# An antibody Fv against a DUF192 domain protein

The surface this antibody covers consists mostly of loops, with short stretches of strand and the edge of a helix. It belongs to a DUF192 domain-containing protein from Pseudomonadota.

Target sequence: MRCLLKYSLISLLALVLSQHSYAFEREAIRLDTAKGSITIEVELAITPAERKQGLMGRDDFGPGDAMLFIYPGEQRLSFWMKGTPVSLDIIFFDGEGAWLNTAYGTIPFSLDSYSSVAPGRYVLEVVAGEAKRLGIGEGTLLLGKAGP

Starting Fv: VH: EVQLQQSGPELVQPGASVKISCKTSGYTFTDYYMHWVKQSHGKSLEWIGGINPGSGGTSYKQSFKDKATLTVDKSSSTAYMELNSLTSEDSAVYYCATYLFAYWGQGTLVTVSA VL: DILLTQSPAILSVSPGERVSFSCRASQSRSKNLHWFQQRINGSPRLLIEYVSKLVSGIPSRFSGSGSGTDFTLTINSVESEDIADYYCQQLSYKSFTFGSGTKLEIK

Predicted complex (target, then binder):
Amino acid sequence: MRCLLKYSLISLLALVLSQHSYAFEREAIRLDTAKGSITIEVELAITPAERKQGLMGRDDFGPGDAMLFIYPGEQRLSFWMKGTPVSLDIIFFDGEGAWLNTAYGTIPFSLDSYSSVAPGRYVLEVVAGEAKRLGIGEGTLLLGKAGP
Amino acid sequence: EVQLQQSGPELVQPGASVKISCKTSGYTFTDYYMHWVKQSHGKSLEWIGGINPGSGGTSYKQSFKDKATLTVDKSSSTAYMELNSLTSEDSAVYYCATYLFAYWGQGTLVTVSA
Amino acid sequence: DILLTQSPAILSVSPGERVSFSCRASQSRSKNLHWFQQRINGSPRLLIEYVSKLVSGIPSRFSGSGSGTDFTLTINSVESEDIADYYCQQLSYKSFTFGSGTKLEIK
């Protein structure tokens, strides 16, 4: 099953951009990576509207920033860079939080598909180069909320 | 060690086409965009476009959209750029670059003689 | 498209001096600005990512700073091996734009 979200995005983009500013909830999350356990602060994209907005228009997104997309269940995921002005690493995880694949250094504004290689549930977006620097890749496990 | 090895210099006539290769080793070829960059003599660097070797998806700077064609051969971990309808303005050194521009080929000189 | 203007076009300094390279963007941009070194007959070499993050293996005499439209690469104490052209690059917007370049010469 293919995610068709990107094909309907154009008609909804005009509505979203003209009507609302988005504020995303923030959360600290933990990952086990090749460089050890790390904690990162993410903006959460959980609702369909938040996931559709994503990082569109985010000229200010830089190192140390991250967005975590959370789907209600596993599905084949297809992402694009529509309206997205900075190059990203797009990191796909399955429903158990296991790393599936990473699309490194995406092209700003590209309408090409960046897809998960198997059904995924979580997607982490960071600026290009951050996945490598943080050690996020094969064997990485997304653990969820970081707690004191 | 990551290495990008480009094909040798090309001397070509106006109107011809040329295909430059970039053979890679030392990293996972399909993980990173392969980018191509033009540098005319004594001038700055100009991004031509990039290809995702995993998907085959391409993106081009608008001015190169009808000039360059990017392809890959996953089995040989090799990227290619074909330049068509060559003119003297296409004379330049052409680089491939990958791993988010951390690694570059040695450059391929293309000379379009009148 | 975004223009990245580097000034001056040529810097001439003595060994051991501090030197700064300027990069100005035609519009305010994100912190996805990077710096490259290109020695004569060489390929570009990535020095700085994201304005100020030194790439592994690059000498600590190199540093970067800036925000908005104004960005700076600094070499605290120039060495003869630093003779090169220096370019800024933006990894945002529709194309990965490179700056006009600054040539560093050693007296």

Antibody residues are marked HC (heavy chain) or LC (light chain) and numbered sequentially along each chain; unmarked residues are the target's. All structures and outcomes here are computed, and none has been checked by experiment. Each round is compared with the incumbent, the best design so far.

## The light-chain loops

What does LC N32H do in CDR-L1? The modelled interaction stays about the same, so the starting design remains the incumbent. Histidine keeps the asparagine's contact with V86, reaches V127 and hydrogen-bonds to the F61 backbone. HC Y99 loses its hydrogen bond to K132, which may offset these gains.

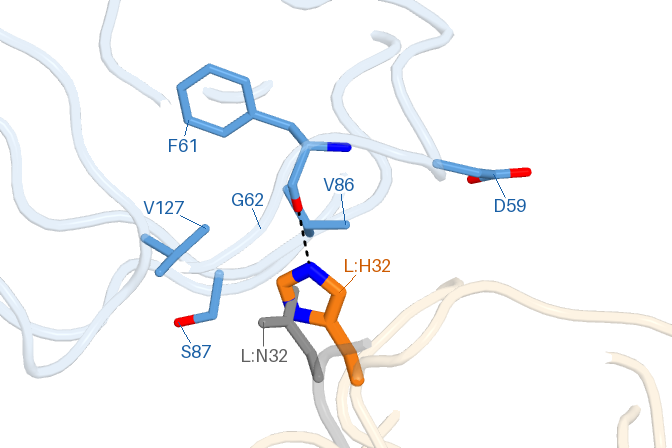
LC N32H near F61, V86 and V127, with the old side chain gray, the new one orange and target residues blue. Each close-up shows one of several predicted models, with close polar atoms joined by dashes; the text follows the consensus of the predictions, so the two can differ.

How does LC Y93G fare in CDR-L3? The modelled interaction gets weaker, and the substitution is dropped. The backbone hydrogen bond to P85 survives, but the tyrosine's packing against F109 goes. A new contact between HC H35 and I107 apparently does not compensate.

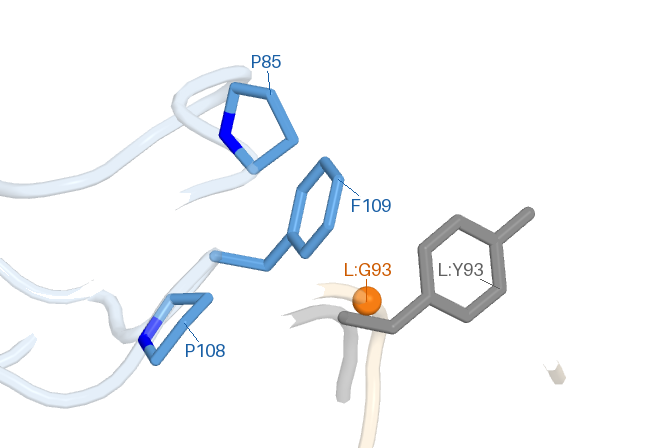
LC Y93G with P85, P108 and F109.

What about LC K94P, next door? It leaves the modelled interaction essentially level and is not kept. Proline rests against F109, which lysine only grazes, but that nonpolar contact brings no evident benefit.

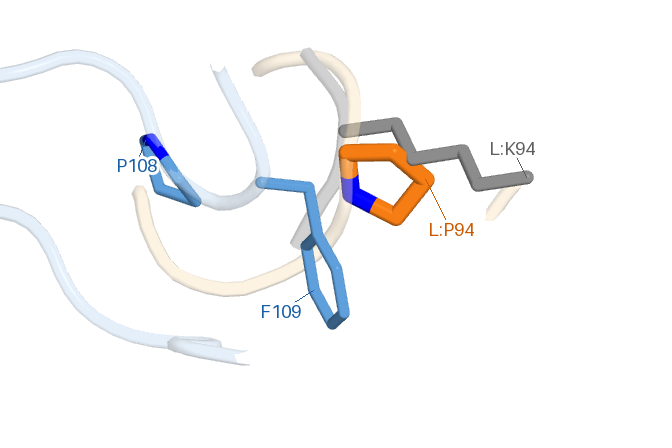
LC K94P beside P108 and F109.

## CDR-H1 and the surface around G105

What follows from HC Y33S + LC L91Y? The modelled interaction gets far weaker, and the pair is rejected. In the incumbent, HC Y33 lies against G105, I107 and Y114 and hydrogen-bonds to Y114, while LC L91 makes a backbone hydrogen bond with S87. The variant cannot be placed reliably, and this round cannot apportion the blame.

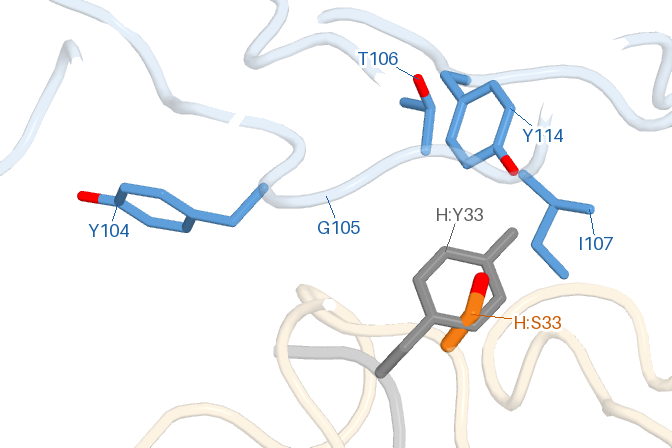
HC Y33S with G105, I107 and Y114.

How does HC D31I compare? The incumbent stays, because the modelled interaction weakens. Aspartate and isoleucine both pack against Y104, so the contacts do not explain the loss.

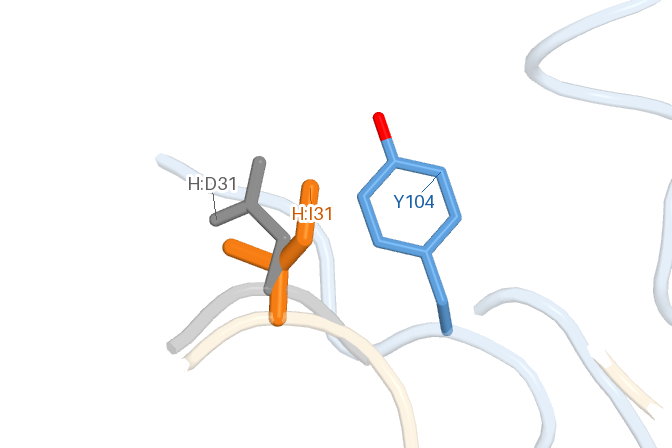
HC D31I next to Y104.

What happens with HC Y33S + HC G57K? The modelled interaction weakens sharply, and neither is kept. Besides removing the tyrosine ring, this puts a lysine in CDR-H2 where glycine only brushes D112. No dependable binding geometry emerges to show whether the opposite charges meet.

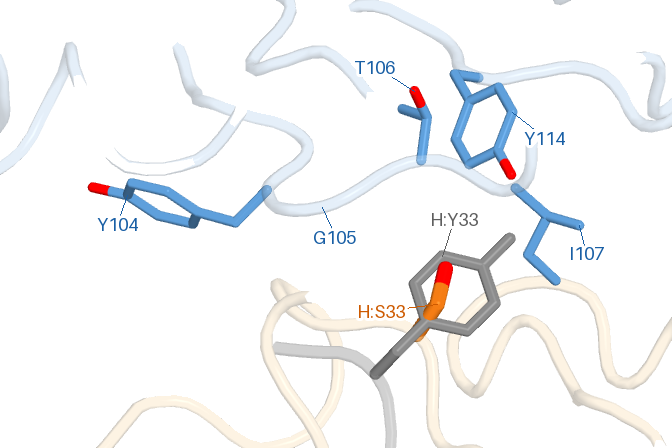
HC Y33S shown against Y104, G105, I107 and Y114.

And HC Y33S alone? It makes the modelled interaction far weaker and is discarded. Once more the complex is uncertain. Serine is therefore enough to cause a large loss, plausibly because a small polar side chain replaces little of the tyrosine's nonpolar surface.

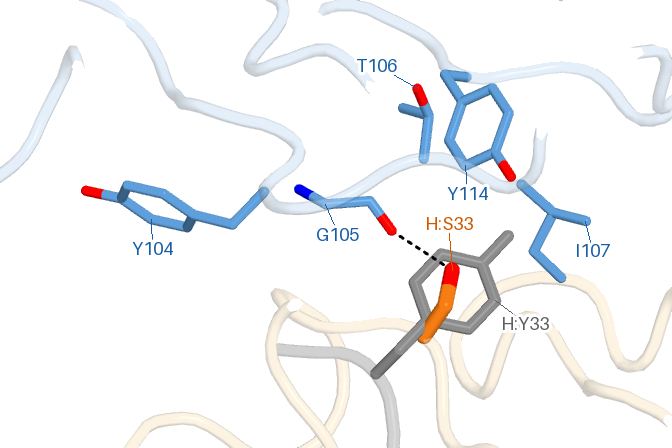
HC Y33S beside the stretch from Y104 to I107, and Y114.

What does HC Y33S + LC S92Y give? A much weaker modelled interaction, so the incumbent stands. HC S33 touches I107 and hydrogen-bonds to the G105 backbone but misses Y114. LC Y92 gives up the serine's V86 contact and finds no stable partner. HC D31 and HC N52 gain contacts, while the hydrogen bonds from HC Y99 to K132 and LC Y93 to P85 disappear.

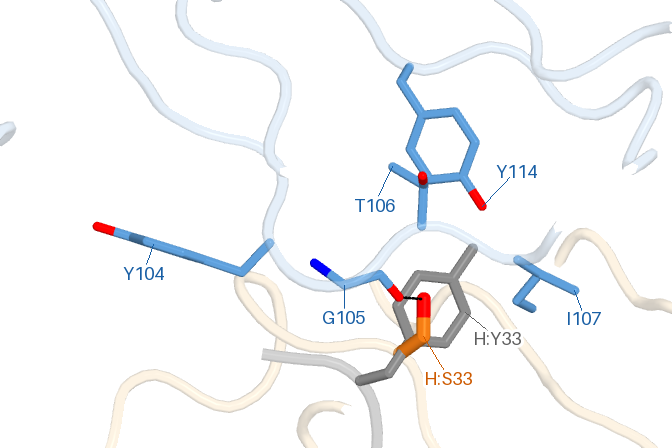
HC Y33S with G105, T106, I107 and Y114.

## The light chain around P63 and V86

What is the effect of LC Y50E in CDR-L2? The modelled interaction becomes far weaker, and tyrosine stays. Its ring packs against P63 and V127, and it hydrogen-bonds to the A128 backbone. With glutamate, the Fv has no well-defined placement; a charged side chain probably suits this nonpolar patch poorly.

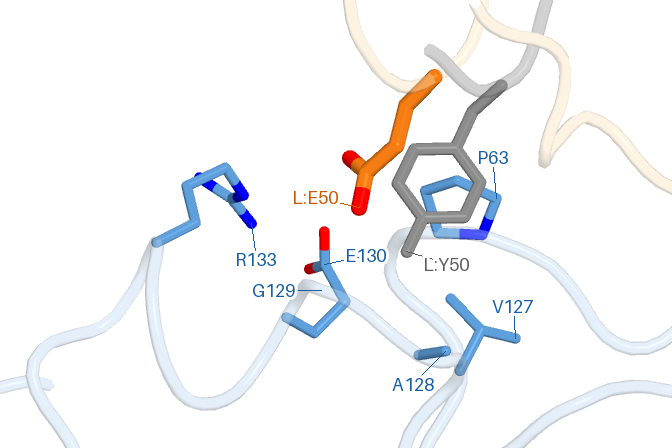
LC Y50E near P63, V127 and A128.

Where does LC N32H + LC S92L lead? The modelled interaction gets stronger, making this the new incumbent. Histidine again reaches V127 and the F61 backbone, while leucine extends the serine's V86 contact to D59 and P85. LC Y93 also packs on P85, though HC Y99 loses its K132 hydrogen bond and HC L100 its A128 contact. Since histidine alone changes little, the gain probably comes from leucine's larger nonpolar surface or from the combination.

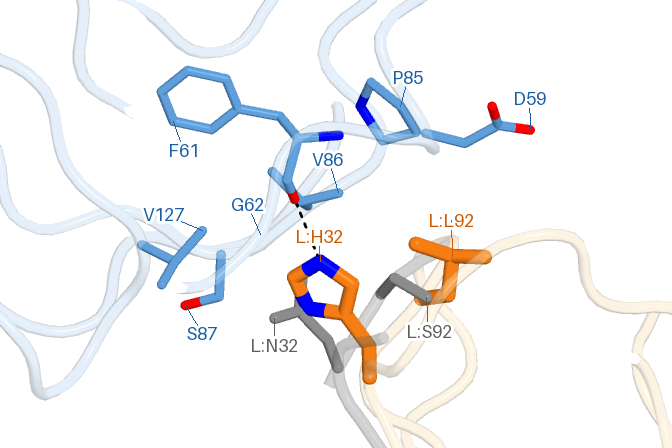
LC N32H + LC S92L among D59, F61, P85, V86 and V127.

## The loop from G105 to Y114

What comes of HC N52Q + HC L100W? The modelled interaction is much weaker, and both are set aside. In CDR-H2, the longer glutamine loses the asparagine's hydrogen bond to D112, and HC S55 loses its own. In CDR-H3, tryptophan presses against S87, G105 and A128, whereas leucine only skims S87 and A128. Lost polar contacts or crowding could be responsible.

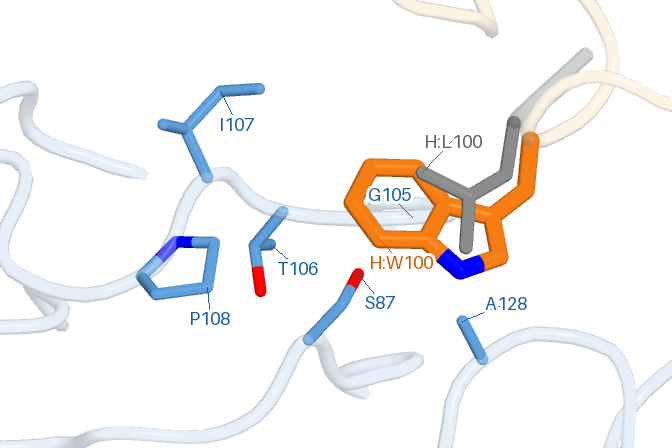
HC L100W with S87, G105 and A128.

How does HC Y33P + LC K94P turn out? The modelled interaction strengthens, and the pair joins the incumbent. HC P33 packs against G105 and I107, giving up the tyrosine's contacts with T106, D112 and Y114. LC P94 loses the lysine's contacts with I107 and F109, and LC H32 and LC Y93 shed contacts too.

These losses do not explain the gain, though rigid prolines might favor a suitable loop shape. Neither substitution is isolated in this background. Still, HC position 33 evidently can do without an aromatic ring: compact, nonpolar proline may fit in a way that serine does not.

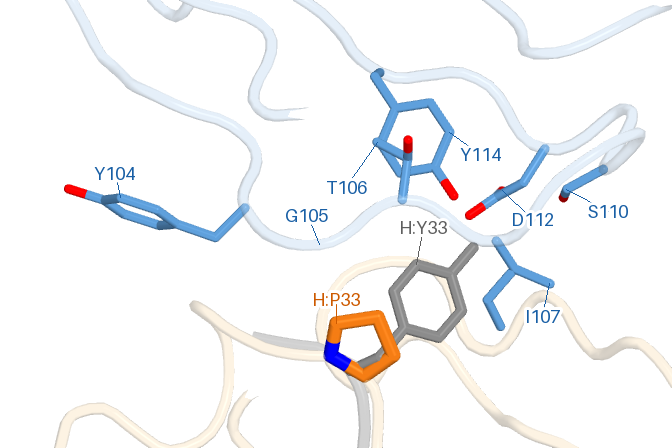
HC Y33P near G105, I107, D112 and Y114.

## The light chain around P85

What does LC Y93G do in this incumbent? Here the modelled interaction gets stronger, and glycine is carried forward. The backbone hydrogen bond to P85 remains, while the ring's packing on P85, P108 and F109 goes. LC P94 now meets F109, LC L92 shifts from V86 to P85, and HC L100 gains S87 as HC S59 loses I107. The neighboring proline may take over the ring's role, which would explain the reversal from the starting design.

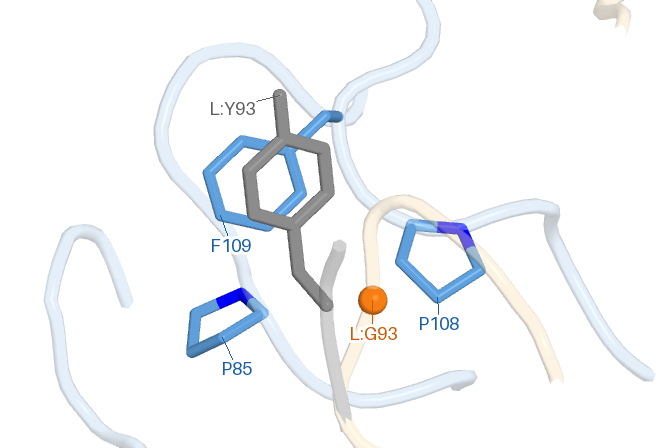
LC Y93G beside P85, P108 and F109.

What about LC H32Y + LC K53Y? Together they weaken the modelled interaction and are not adopted. LC Y32 keeps the histidine's V86 contact and F61 backbone hydrogen bond, and adds packing on D59. LC Y53 rests on P63, as lysine does. The contacts offer no clear reason for the decline.

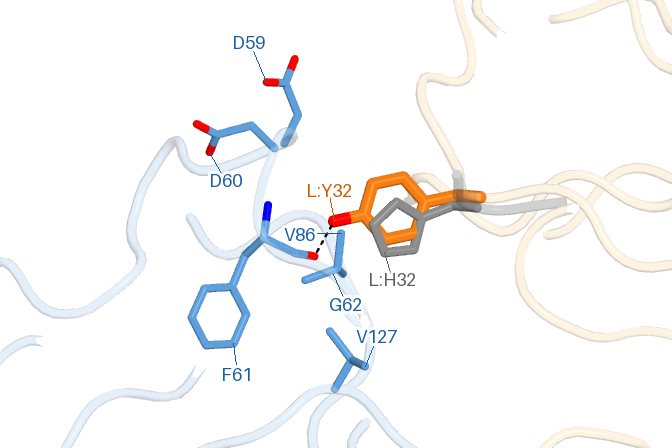
LC H32Y with D59, F61 and V86.

## The heavy chain at Y104 and D112

How does HC Y32V fare? It yields a stronger modelled interaction and becomes the incumbent. Valine still packs against Y104. Meanwhile HC Y99 gains contact with Y104, HC L100 packs on A128, and HC Y103 hydrogen-bonds to K132. The smaller side chain may leave room for CDR-H3 to settle against the target.

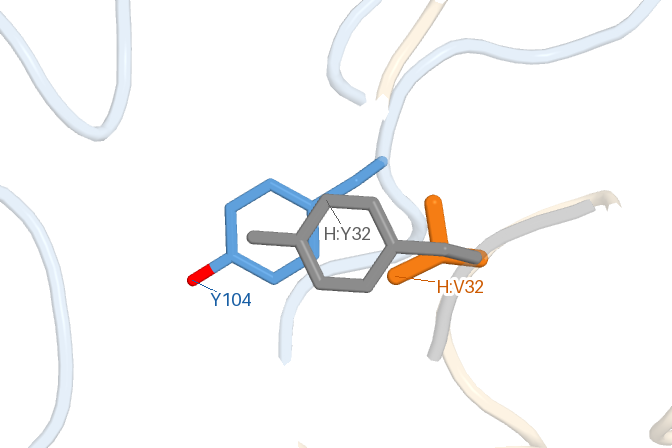
HC Y32V next to Y104.

What happens with HC D31I + HC S55V? The modelled interaction hardly moves, so the incumbent holds. Isoleucine preserves the aspartate's packing and backbone hydrogen bond with Y104. Valine trades the serine's hydrogen bond to D112 for simple packing.

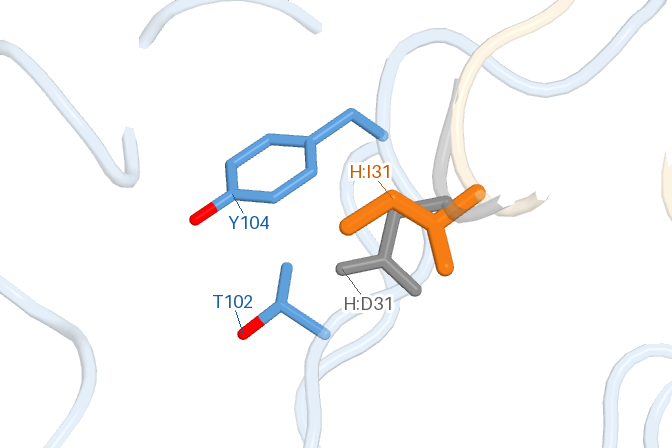
HC D31I with T102 and Y104.

And HC S55V by itself? Again the modelled interaction is about unchanged, and serine stays. Valine touches D112 without a hydrogen bond, and HC N52 stops packing there. The serine's hydrogen bond seems dispensable, perhaps because water competes for it.

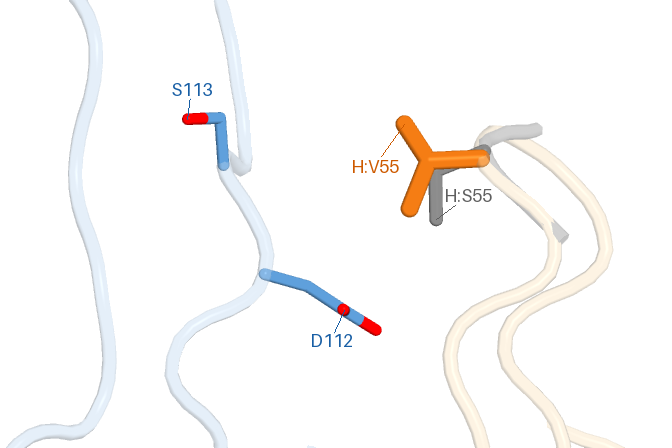
HC S55V beside D112 and S113.

## What this surface favors

The best design carries HC Y32V + HC Y33P + LC N32H + LC S92L + LC Y93G + LC K94P. Its modelled interaction is far stronger than that of the starting Fv, and its interface is predicted with confidence.

Final Fv: VH: EVQLQQSGPELVQPGASVKISCKTSGYTFTDVPMHWVKQSHGKSLEWIGGINPGSGGTSYKQSFKDKATLTVDKSSSTAYMELNSLTSEDSAVYYCATYLFAYWGQGTLVTVSA VL: DILLTQSPAILSVSPGERVSFSCRASQSRSKHLHWFQQRINGSPRLLIEYVSKLVSGIPSRFSGSGSGTDFTLTINSVESEDIADYYCQQLLGPSFTFGSGTKLEIK

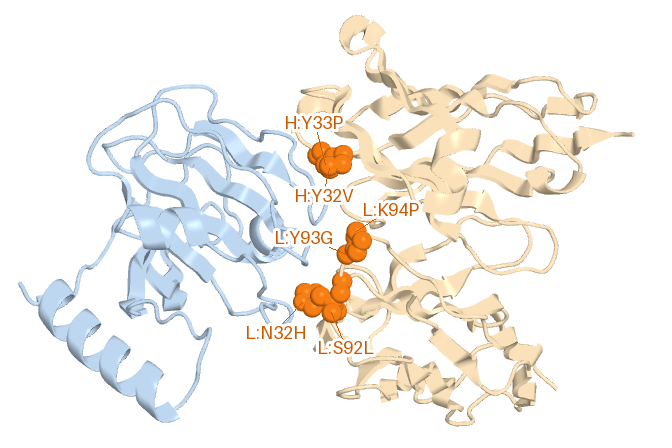
The final complex, with the target pale blue, the Fv pale orange and side chains that differ from the start as orange spheres.

On the heavy chain, the predictions favor compact nonpolar residues: HC V32 against Y104, and HC P33, tested only alongside LC P94, against G105 and I107. HC N52 hydrogen-bonds to D112 and HC L100 packs on S87 and A128; enlarging both together is disfavored. HC S55 tolerates valine, while HC D31I offers no predicted advantage.

On the light chain, they favor keeping aromatic LC Y50 against P63 and V127, and pairing LC H32, which hydrogen-bonds to the D59 and F61 backbone, with nonpolar LC L92 at P85. LC G93 maintains the backbone bond to P85, but is favored only in the later background, where LC P94 covers F109.

The predictions argue against serine at HC 33, glutamate at LC 50, and tyrosines at LC 32 and LC 53 together. Overall, they favor close-fitting nonpolar side chains and hydrogen bonds to the target's backbone over added bulk.